# Designing a minibinder against a YhcH/YjgK/YiaL family protein

The target is a YhcH/YjgK/YiaL family protein from Lacticaseibacillus camelliae, possibly a single domain of it.

Target sequence: MYYGNVQNQNHSALLPANFADCLTFMKNALTAPVTDGTTAAVNDECVAHYQCYLTKASAEATFESHLKFYDVQFMVRGDELLGIAHTDTLEPAGDYDPDRDLVTYQQPAVATGAVVLHAGDFAIVGPCDAHQPGVALGDPEEVEKIVIKVPVIIQ

Starting 91-residue minibinder: GAAVRAAARAVAESPELRRLLLRVAAENDIDGERVMENLRDIVRRYGGSDSPESTRAVEVGLRIVERLVAKGTPEEREEYRRLLAAAVRRQ

Computed backbone of the complex, before any changes:
């Protein structure tokens, strides 16, 4: 996984070239309004999903992972805790859903990692990075977030 | 207040409003099921309390749905207002 900010100049040295369009998209989106449930093309292979929602307690938020895509989890406005755990340390809550590209997990029995997403921050999670989005830092608050789906295998 | 909770509950529970909002969403390439589920979740968690925190949460949920309504035609926006008033009155 990767944790950064769109103003951090180290990205080009640390990230694979296939994330370059994502960085450009995120820099341009910092001031854009977010309508929940909309999408936009980043390029021919990557789609941005616009999300707006109320954050919630960690006990009400779910760990998940994706097999076919990386997530670029980018905060436009508001703050969120993004829980992080290795998928092999968690128990699946059901079978892989190929239509949603989704595995969900039972609540962890032990403490997990996390990163904080403030406006301009992003995280990249791959298939082995289980993540728990939408967790409130304190009281529930509205967030505006963009999730870019980046194919794991381009064939 | 009481008015915003009644409105949010009406939107979350009315079949007519759900059908309208899913139609507006489909016409605009918006994931309407996601938008509606987020509101239902907020109403489930906060809709039974008049605390300031619960009222603010419900206001956020309703505002997010109303951004979807704003993508509708003038006729759909008027239909939303009419159906909402009727649904609130039935409560």
């Amino acid at each position: 996984m990767y944790y950064g900010n769109v103003q951090n100049q180290n990205h080009s040295a640390l990230l694979p070239a296939n994330f370059a369009d994502c960085l450009t998209f995120m820099k341009n989106a910092l001031t854009a309004p977010v309508t929940d449930g909309t999408t936009a093309a980043v390029n021919d292979e990557c789609v941005a999903h616009y999300q707006c929602y109320l954050t919630k307690a960690s006990a009400e938020a779910t760990f998940e992972s994706h097999l076919k895509f990386y997530d670029v989890q980018f905060m436009v406005r508001g703050d969120e805790l993004l829980g992080i755990a290795h998928t092999d340390t968690l128990e699946p809550a059901g079978d892989y859903d190929p239509d949603r590209d989704l595995v969900t997990y039972q609540q962890p029995a032990v403490a997990t990692g996390a990163v904080v997403l403030h406006a301009g921050d992003f995280a990249i999670v791959g298939p082995c990075d289980a993540h728990q989005p939408g967790v409130a830092l304190g009281d529930p608050e509205e967030v505006e977030k963009i999730v870019i789906k980046v194919p794991v295998i381009i064939q | 207040g009481a008015a915003v909770r009644a409105a949010a509950r009406a939107v979350a529970e009315s079949p007519e409003l759900r059908r309208l909002l899913l139609r507006v969403a489909a016409e605009n390439d918006i994931d309407g099921e996601r938008v509606m589920e987020n509101l239902r979740d907020i109403v489930r968690r906060y809709g039974g309390s008049d605390s300031p925190e619960s009222t603010r949460a419900v206001e956020v949920g309703l505002r997010i749905v109303e951004r979807l309504v704003a993508k509708g035609t003038p006729e759909e926006r008027e239909e939303y207002r009419r159906l909402l008033a009727a649904a609130v009155r039935r409560q």

The site spans strands and loops, with an exposed leucine, target L54, amid polar and charged neighbours such as target D36, K56 and E142. The binder meets it with helices 3 and 4 and the loop before helix 3. Below, residues belong to the binder unless marked as the target's.

All structures and outcomes here are computed, and none has been confirmed by experiment. Each mutant is built on the running best and compared with it.

## 1. I30V/R45K

With I30V/R45K, the mutant ranks worse. In the loop, valine keeps isoleucine's contact with target G37 and T38. On helix 3, lysine preserves the salt bridge to target E60 but gives up arginine's packing against target K56, while I64 loses touch with target Y53. Thinner packing may explain the drop. The starting design remains the running best.

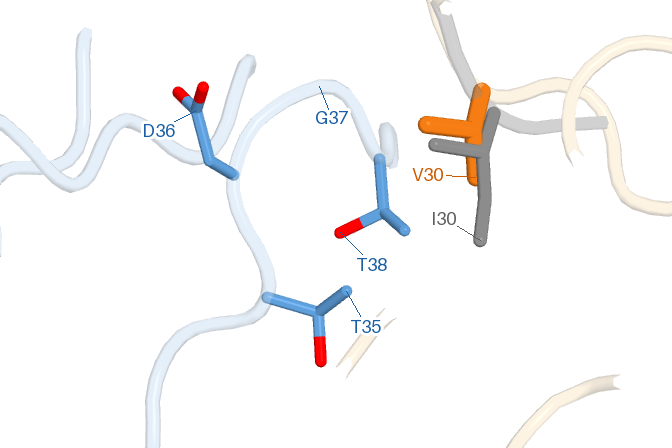
I30V beside target T35, D36, G37 and T38, with the old side chain gray, the new one orange and target residues blue, as in all close-ups. Here and below, any dashes link polar atoms that lie close in one sampled model; some don't hold up in repeat predictions, and the text doesn't count them.

## 2. R34N/V35K/R56L

Predicted binding is much weaker for R34N/V35K/R56L, and no reliable pose emerges. R34 on helix 3 had formed a salt bridge with target D36, which neutral asparagine cannot do. V35 had rested against the same aspartate, whereas R56 on helix 4 only grazed the target. The helix 3 swaps are therefore the likelier culprits.

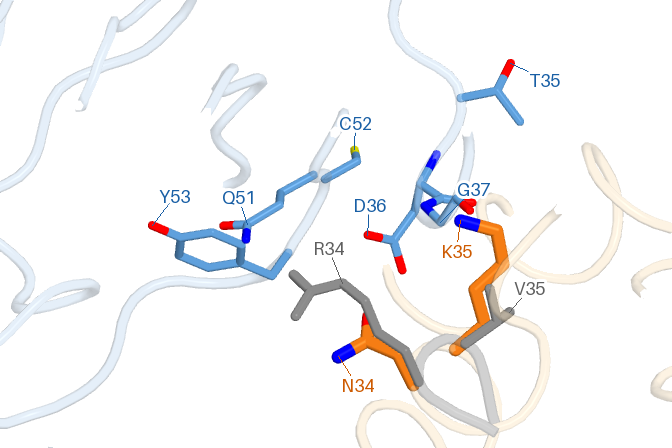
R34N and V35K laid onto the earlier pose, near target D36, Q51 and Y53.

## 3. D41M/R67I/K71R

D41M/R67I/K71R is predicted to be severely damaging. The complex is too uncertain to read, but the old contacts are suggestive: D41 paired with target K56, and R67 with target E142. Hydrophobic replacements can supply neither salt bridge. K71R, next to target T35, keeps its charge and looks milder.

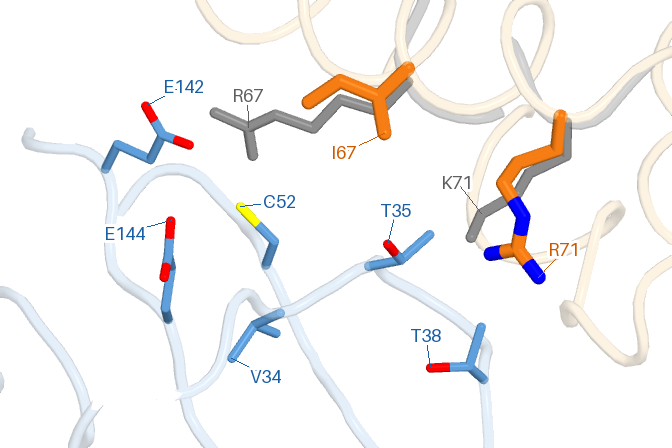
R67I and K71R laid onto the earlier pose, near target T35, E142 and E144.

## 4. R34L/V35Y

Computed binding falls steeply with R34L/V35Y, leaving the binder's placement uncertain. Leucine offers target D36 neither a charge nor a hydrogen bond, and tyrosine puts a large ring where a compact valine sat. Lost polar pairing, crowding or both could be responsible.

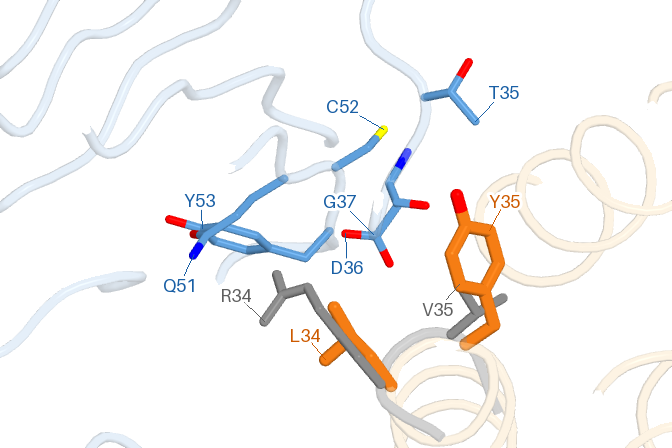
R34L and V35Y laid onto the earlier pose, near target D36, G37 and Q51.

## 5. R34H/I64K

The mutant R34H/I64K ranks far worse. It has no dependable pose. Histidine shortens the side chain facing target D36, while lysine brings a charge to the spot where I64, on helix 4, lay against target C52 and Y53. Burying a charge is usually costly, but this pair alone cannot assign the blame.

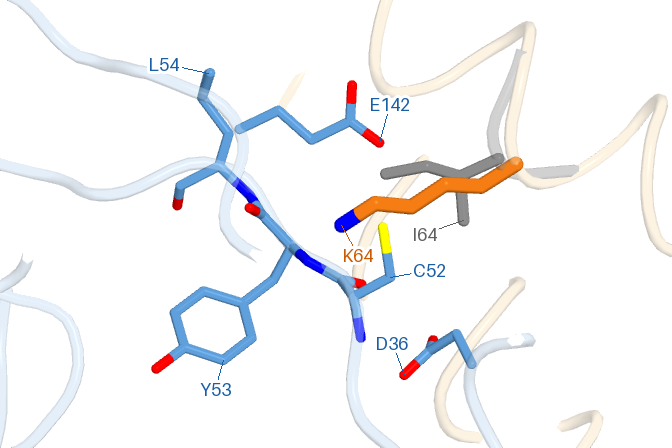
I64K laid onto the earlier pose, near target C52, Y53 and L54.

## 6. R34H/A57Y

R34H/A57Y is predicted to be advantageous. H34 replaces the salt bridge to target D36 with a hydrogen bond and still leans on target Q51. On helix 4, alanine hardly reached target L54, whereas tyrosine covers both it and target P140, nonpolar surfaces that suit an aromatic ring. N38 also gains a hydrogen bond to the backbone of target C52, and E53 no longer sits near the like-charged target D139.

Histidine can evidently work at 34, which casts suspicion on I64K in the previous mutant. Both swaps enter the running best.

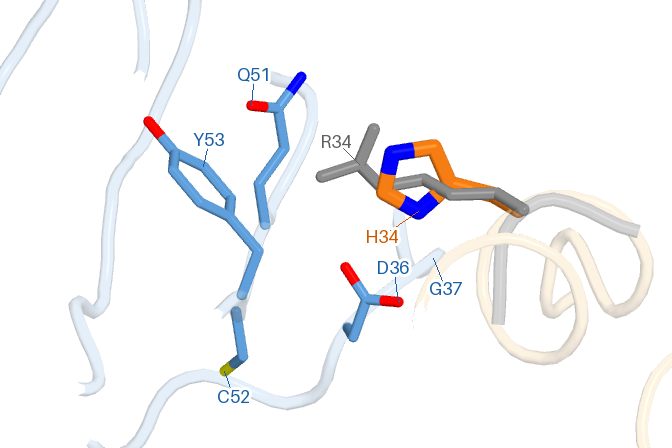
R34H beside target D36, Q51 and Y53.

## 7. H34I/I64Q

Predicted binding becomes far weaker with H34I/I64Q, and the docking is unresolved. Isoleucine cannot keep histidine's hydrogen bond to target D36. Glutamine makes position 64 polar where it had packed against target D36, C52 and Y53. Either change could be a chemical mismatch.

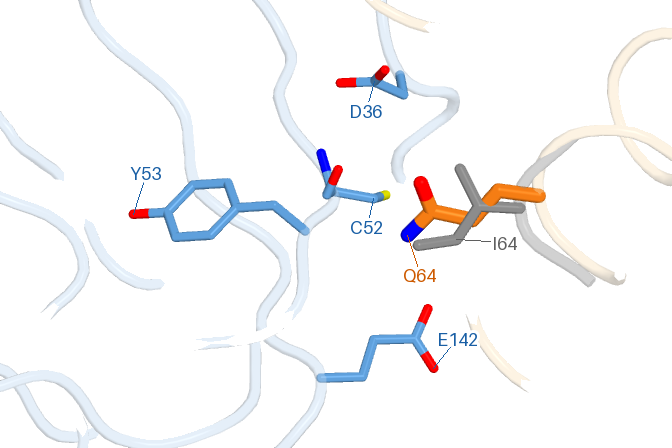
I64Q laid onto the earlier pose, near target D36, C52 and Y53.

## 8. N38H/V60T/R67Y

N38H/V60T/R67Y ranks much worse, without a trustworthy complex. N38 on helix 3 had hydrogen-bonded to target D36 and the backbone of target C52, a geometry a ring may not reproduce. Threonine adds polarity where V60 touched target E142, and tyrosine removes R67's salt bridge to that glutamate. Relieving R67's closeness to the like-charged target R77 apparently does not compensate.

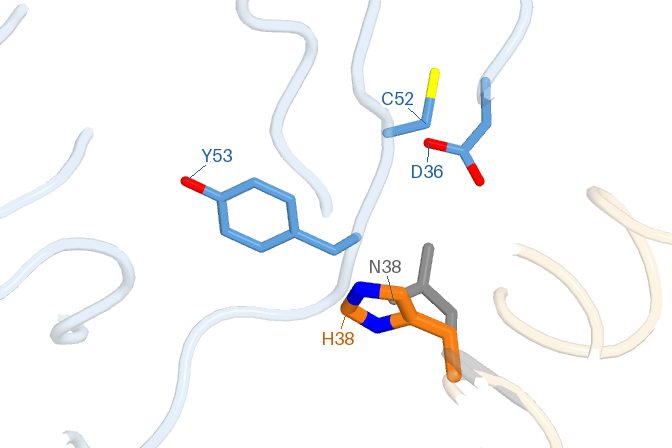
N38H laid onto the earlier pose, near target D36, C52 and Y53.

## 9. D31S/R44H/Y57F/R67N

Computed binding goes down sharply for D31S/R44H/Y57F/R67N. No pose is reliable. D31 bonded to target G37 through its backbone, which serine could also do, and R44 only brushed target E60. Phenylalanine keeps the ring that covered target L54 and P140 but drops its hydroxyl. R67N removes the charge facing target E142, the most obvious loss, though the effects cannot be separated.

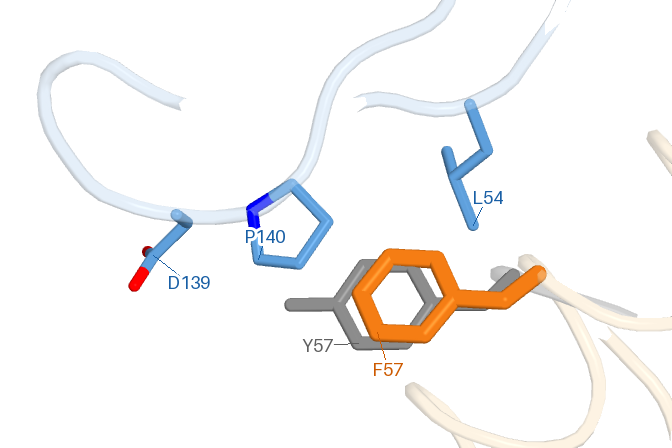
Y57F beside target L54, D139 and P140.

## 10. D41S/I42W/R45Y/I64W

The combination D41S/I42W/R45Y/I64W is predicted to be heavily damaging. It yields no convincing pose. Serine forfeits the salt bridge to target K56, and tyrosine replaces the flexible arginine lying along target K56 and E60. Tryptophans replace the isoleucines against target L54 and C52, where they plausibly need more room than exists.

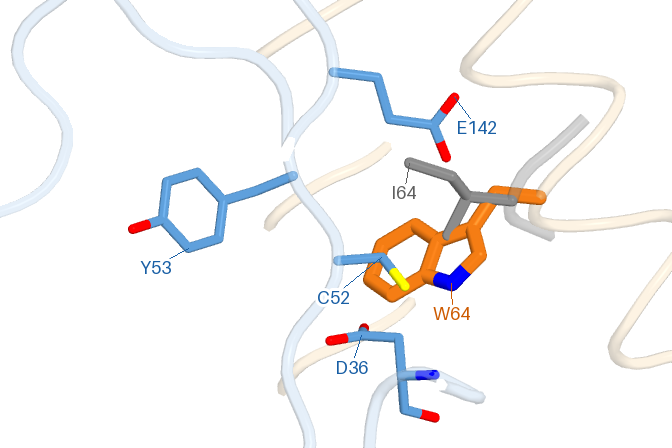
I64W laid onto the earlier pose, near target C52, Y53 and E142.

## 11. E27K/D29P/Y46F/V58L

For E27K/D29P/Y46F/V58L, predicted binding is stronger. D29 had merely skimmed target G37 and T38, but P29 makes a backbone hydrogen bond with target T39, perhaps because proline stiffens the loop in a suitable shape. F46, on helix 3, keeps tyrosine's contact with target L54 and adds target P140. Positions 27 and 58 have no lasting target contact before or after.

R45 now bonds to the backbone of target L54, and N38 packs against target Y53. Against these gains, R44 approaches the like-charged target K56, and I30, R45 and I64 shed some packing. The swaps share the credit, and all join the running best.

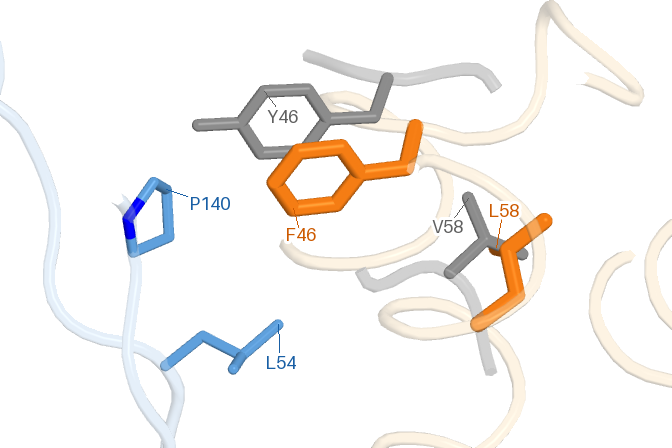
Y46F and V58L, shown with target L54 and P140.

## 12. V35I/I42N/R67N

V35I/I42N/R67N ranks far worse. The binder shifts, and residue 35 meets target G37 instead of target D36. N42 loses isoleucine's hold on target L54. R67, which in the running best pairs with target E144 and bonds to the backbone of target V34, gives way to an asparagine with no stable contact. N38 loses its hydrogen bonds too.

R45 gains bonds to target E60, and R56 reaches target L54, but these seem poor substitutes for the lost anchors.

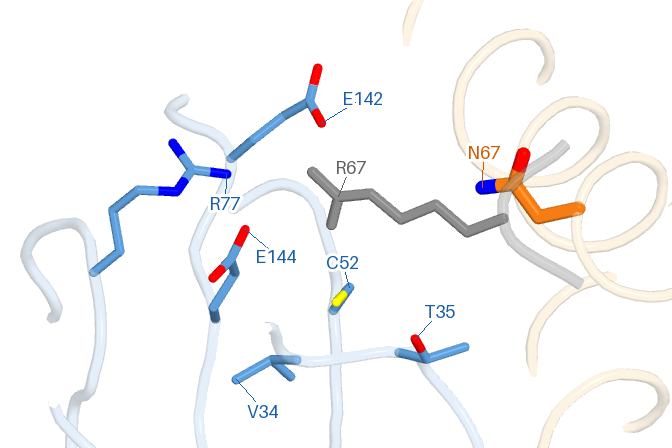
R67N beside target V34, R77, E142 and E144.

## 13. P29Y/I42V/R45K/R67H

Computed binding drops a long way with P29Y/I42V/R45K/R67H, and the pose becomes uncertain. Tyrosine removes proline's restraint near target T39, and valine offers target L54 less surface. Lysine may not match R45's hydrogen bonds to the backbone of target L54 and T55. Histidine, short and mostly neutral, is unlikely to keep the salt bridge to target E144.

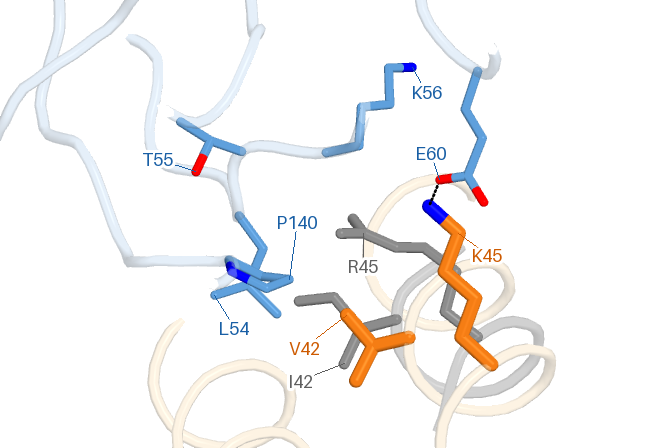
R45K and I42V beside target L54, T55, K56 and E60.

## 14. R45V/V60Y/K71E

Predicted binding is much weaker with R45V/V60Y/K71E. The placement is unreliable. Valine's side chain cannot donate R45's hydrogen bonds, and tyrosine may crowd the space where V60 met target L54 and E142. K71 was barely in reach of target T35, but reversing its charge near an acidic surface could also hurt.

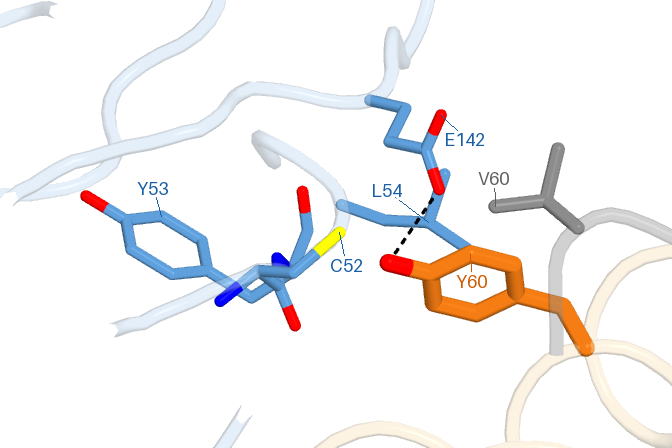
V60Y beside target C52, L54 and E142.

## 15. N38Q/R89A

The pair N38Q/R89A ranks far worse. Asparagine had hydrogen-bonded to target D36 and the backbone of target C52 and packed against target Y53. Glutamine, one methylene longer, only grazes them. Position 89, on helix 5, stays off the interface. The lost bonds are a tempting explanation, but the swaps are not tested separately.

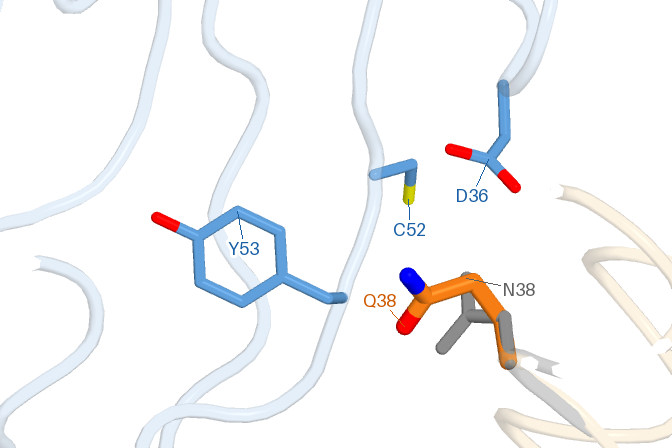
N38Q beside target D36, C52 and Y53.

## 16. Y57V/I64F

Y57V/I64F is predicted to be strongly damaging, and no clear pose is found. Y57 had covered target L54 and P140 and hydrogen-bonded to that proline's backbone. Valine lacks both the reach and the hydroxyl. Phenylalanine keeps position 64 hydrophobic, but its ring may fit poorly against target D36 and C52.

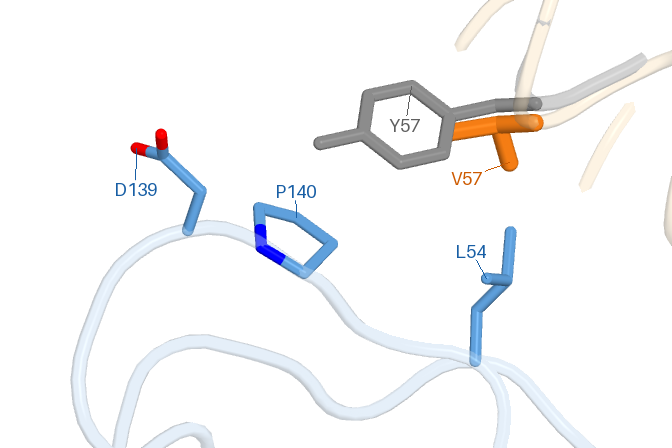
Y57V laid onto the earlier pose, near target L54, D139 and P140.

## 17. E33D/E37D/N38Q

Computed binding goes up with E33D/E37D/N38Q. Neither shortened acid on helix 3 contacts the target steadily, and Q38 again gives up asparagine's hydrogen bonds. V35 gains a backbone hydrogen bond to target D36, while I64 loses contact with that residue.

These contacts do not readily explain the gain. They do show that N38's bonds are dispensable in this setting, so their loss is an incomplete account of mutant 15. All three swaps enter the running best.

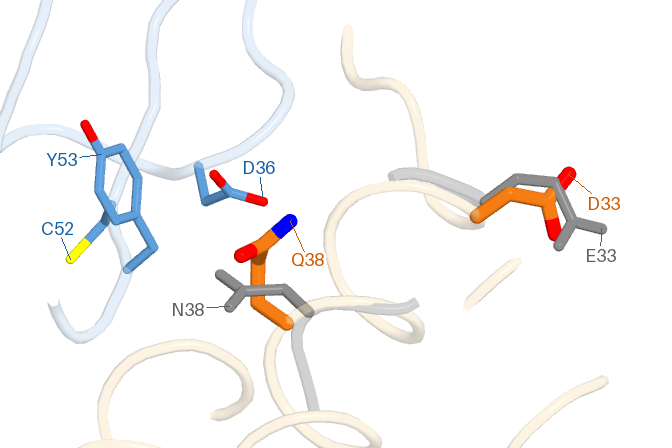
N38Q and E33D, shown with target D36, C52 and Y53.

## The final design

Mutant 17 is the overall best, ranking far better than the start with a confidently predicted interface. It carries E27K/D29P/E33D/R34H/E37D/N38Q/Y46F/A57Y/V58L.

Final sequence: GAAVRAAARAVAESPELRRLLLRVAAKNPIDGDHVMDQLRDIVRRFGGSDSPESTRYLEVGLRIVERLVAKGTPEEREEYRRLLAAAVRRQ

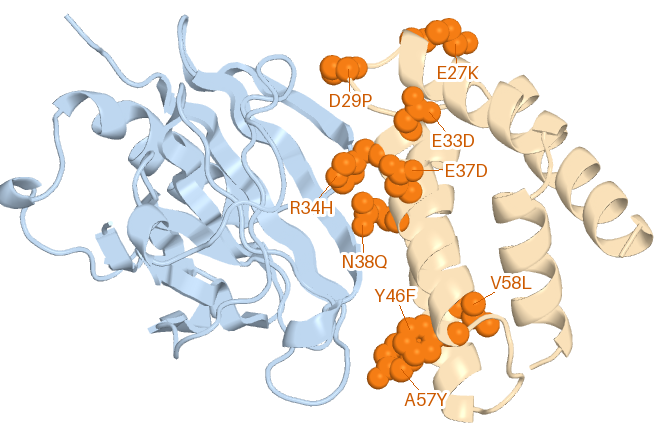
The whole final complex, target pale blue and binder pale orange, with side chains that differ from the start as orange spheres.

## What this target wants from a binder

Because swaps come in groups, these preferences are inferences. The predictions favor covering target L54 and P140 with I42 and aromatic rings at 46 and 57, where tyrosine also supplies a hydrogen bond. They favor medium-sized aliphatic residues at 35, 60 and 64, against target D36, E142 and C52 respectively.

Around that packing, they favor a hydrogen-bond donor such as histidine at 34 for target D36, and a loop at 29 to 31 that pairs its backbone with target G37 and T39. The preferred pattern keeps D41 opposite target K56, R63 and R67 opposite target E142 and E144, and R45 bonded to the backbone of target L54 and T55. Position 38 depends on context.

The predictions argue against hydrophobic residues at 34, polar or bulky ones at 42 and 64, large rings at 35 and 60, and giving up D41, R45 or R67.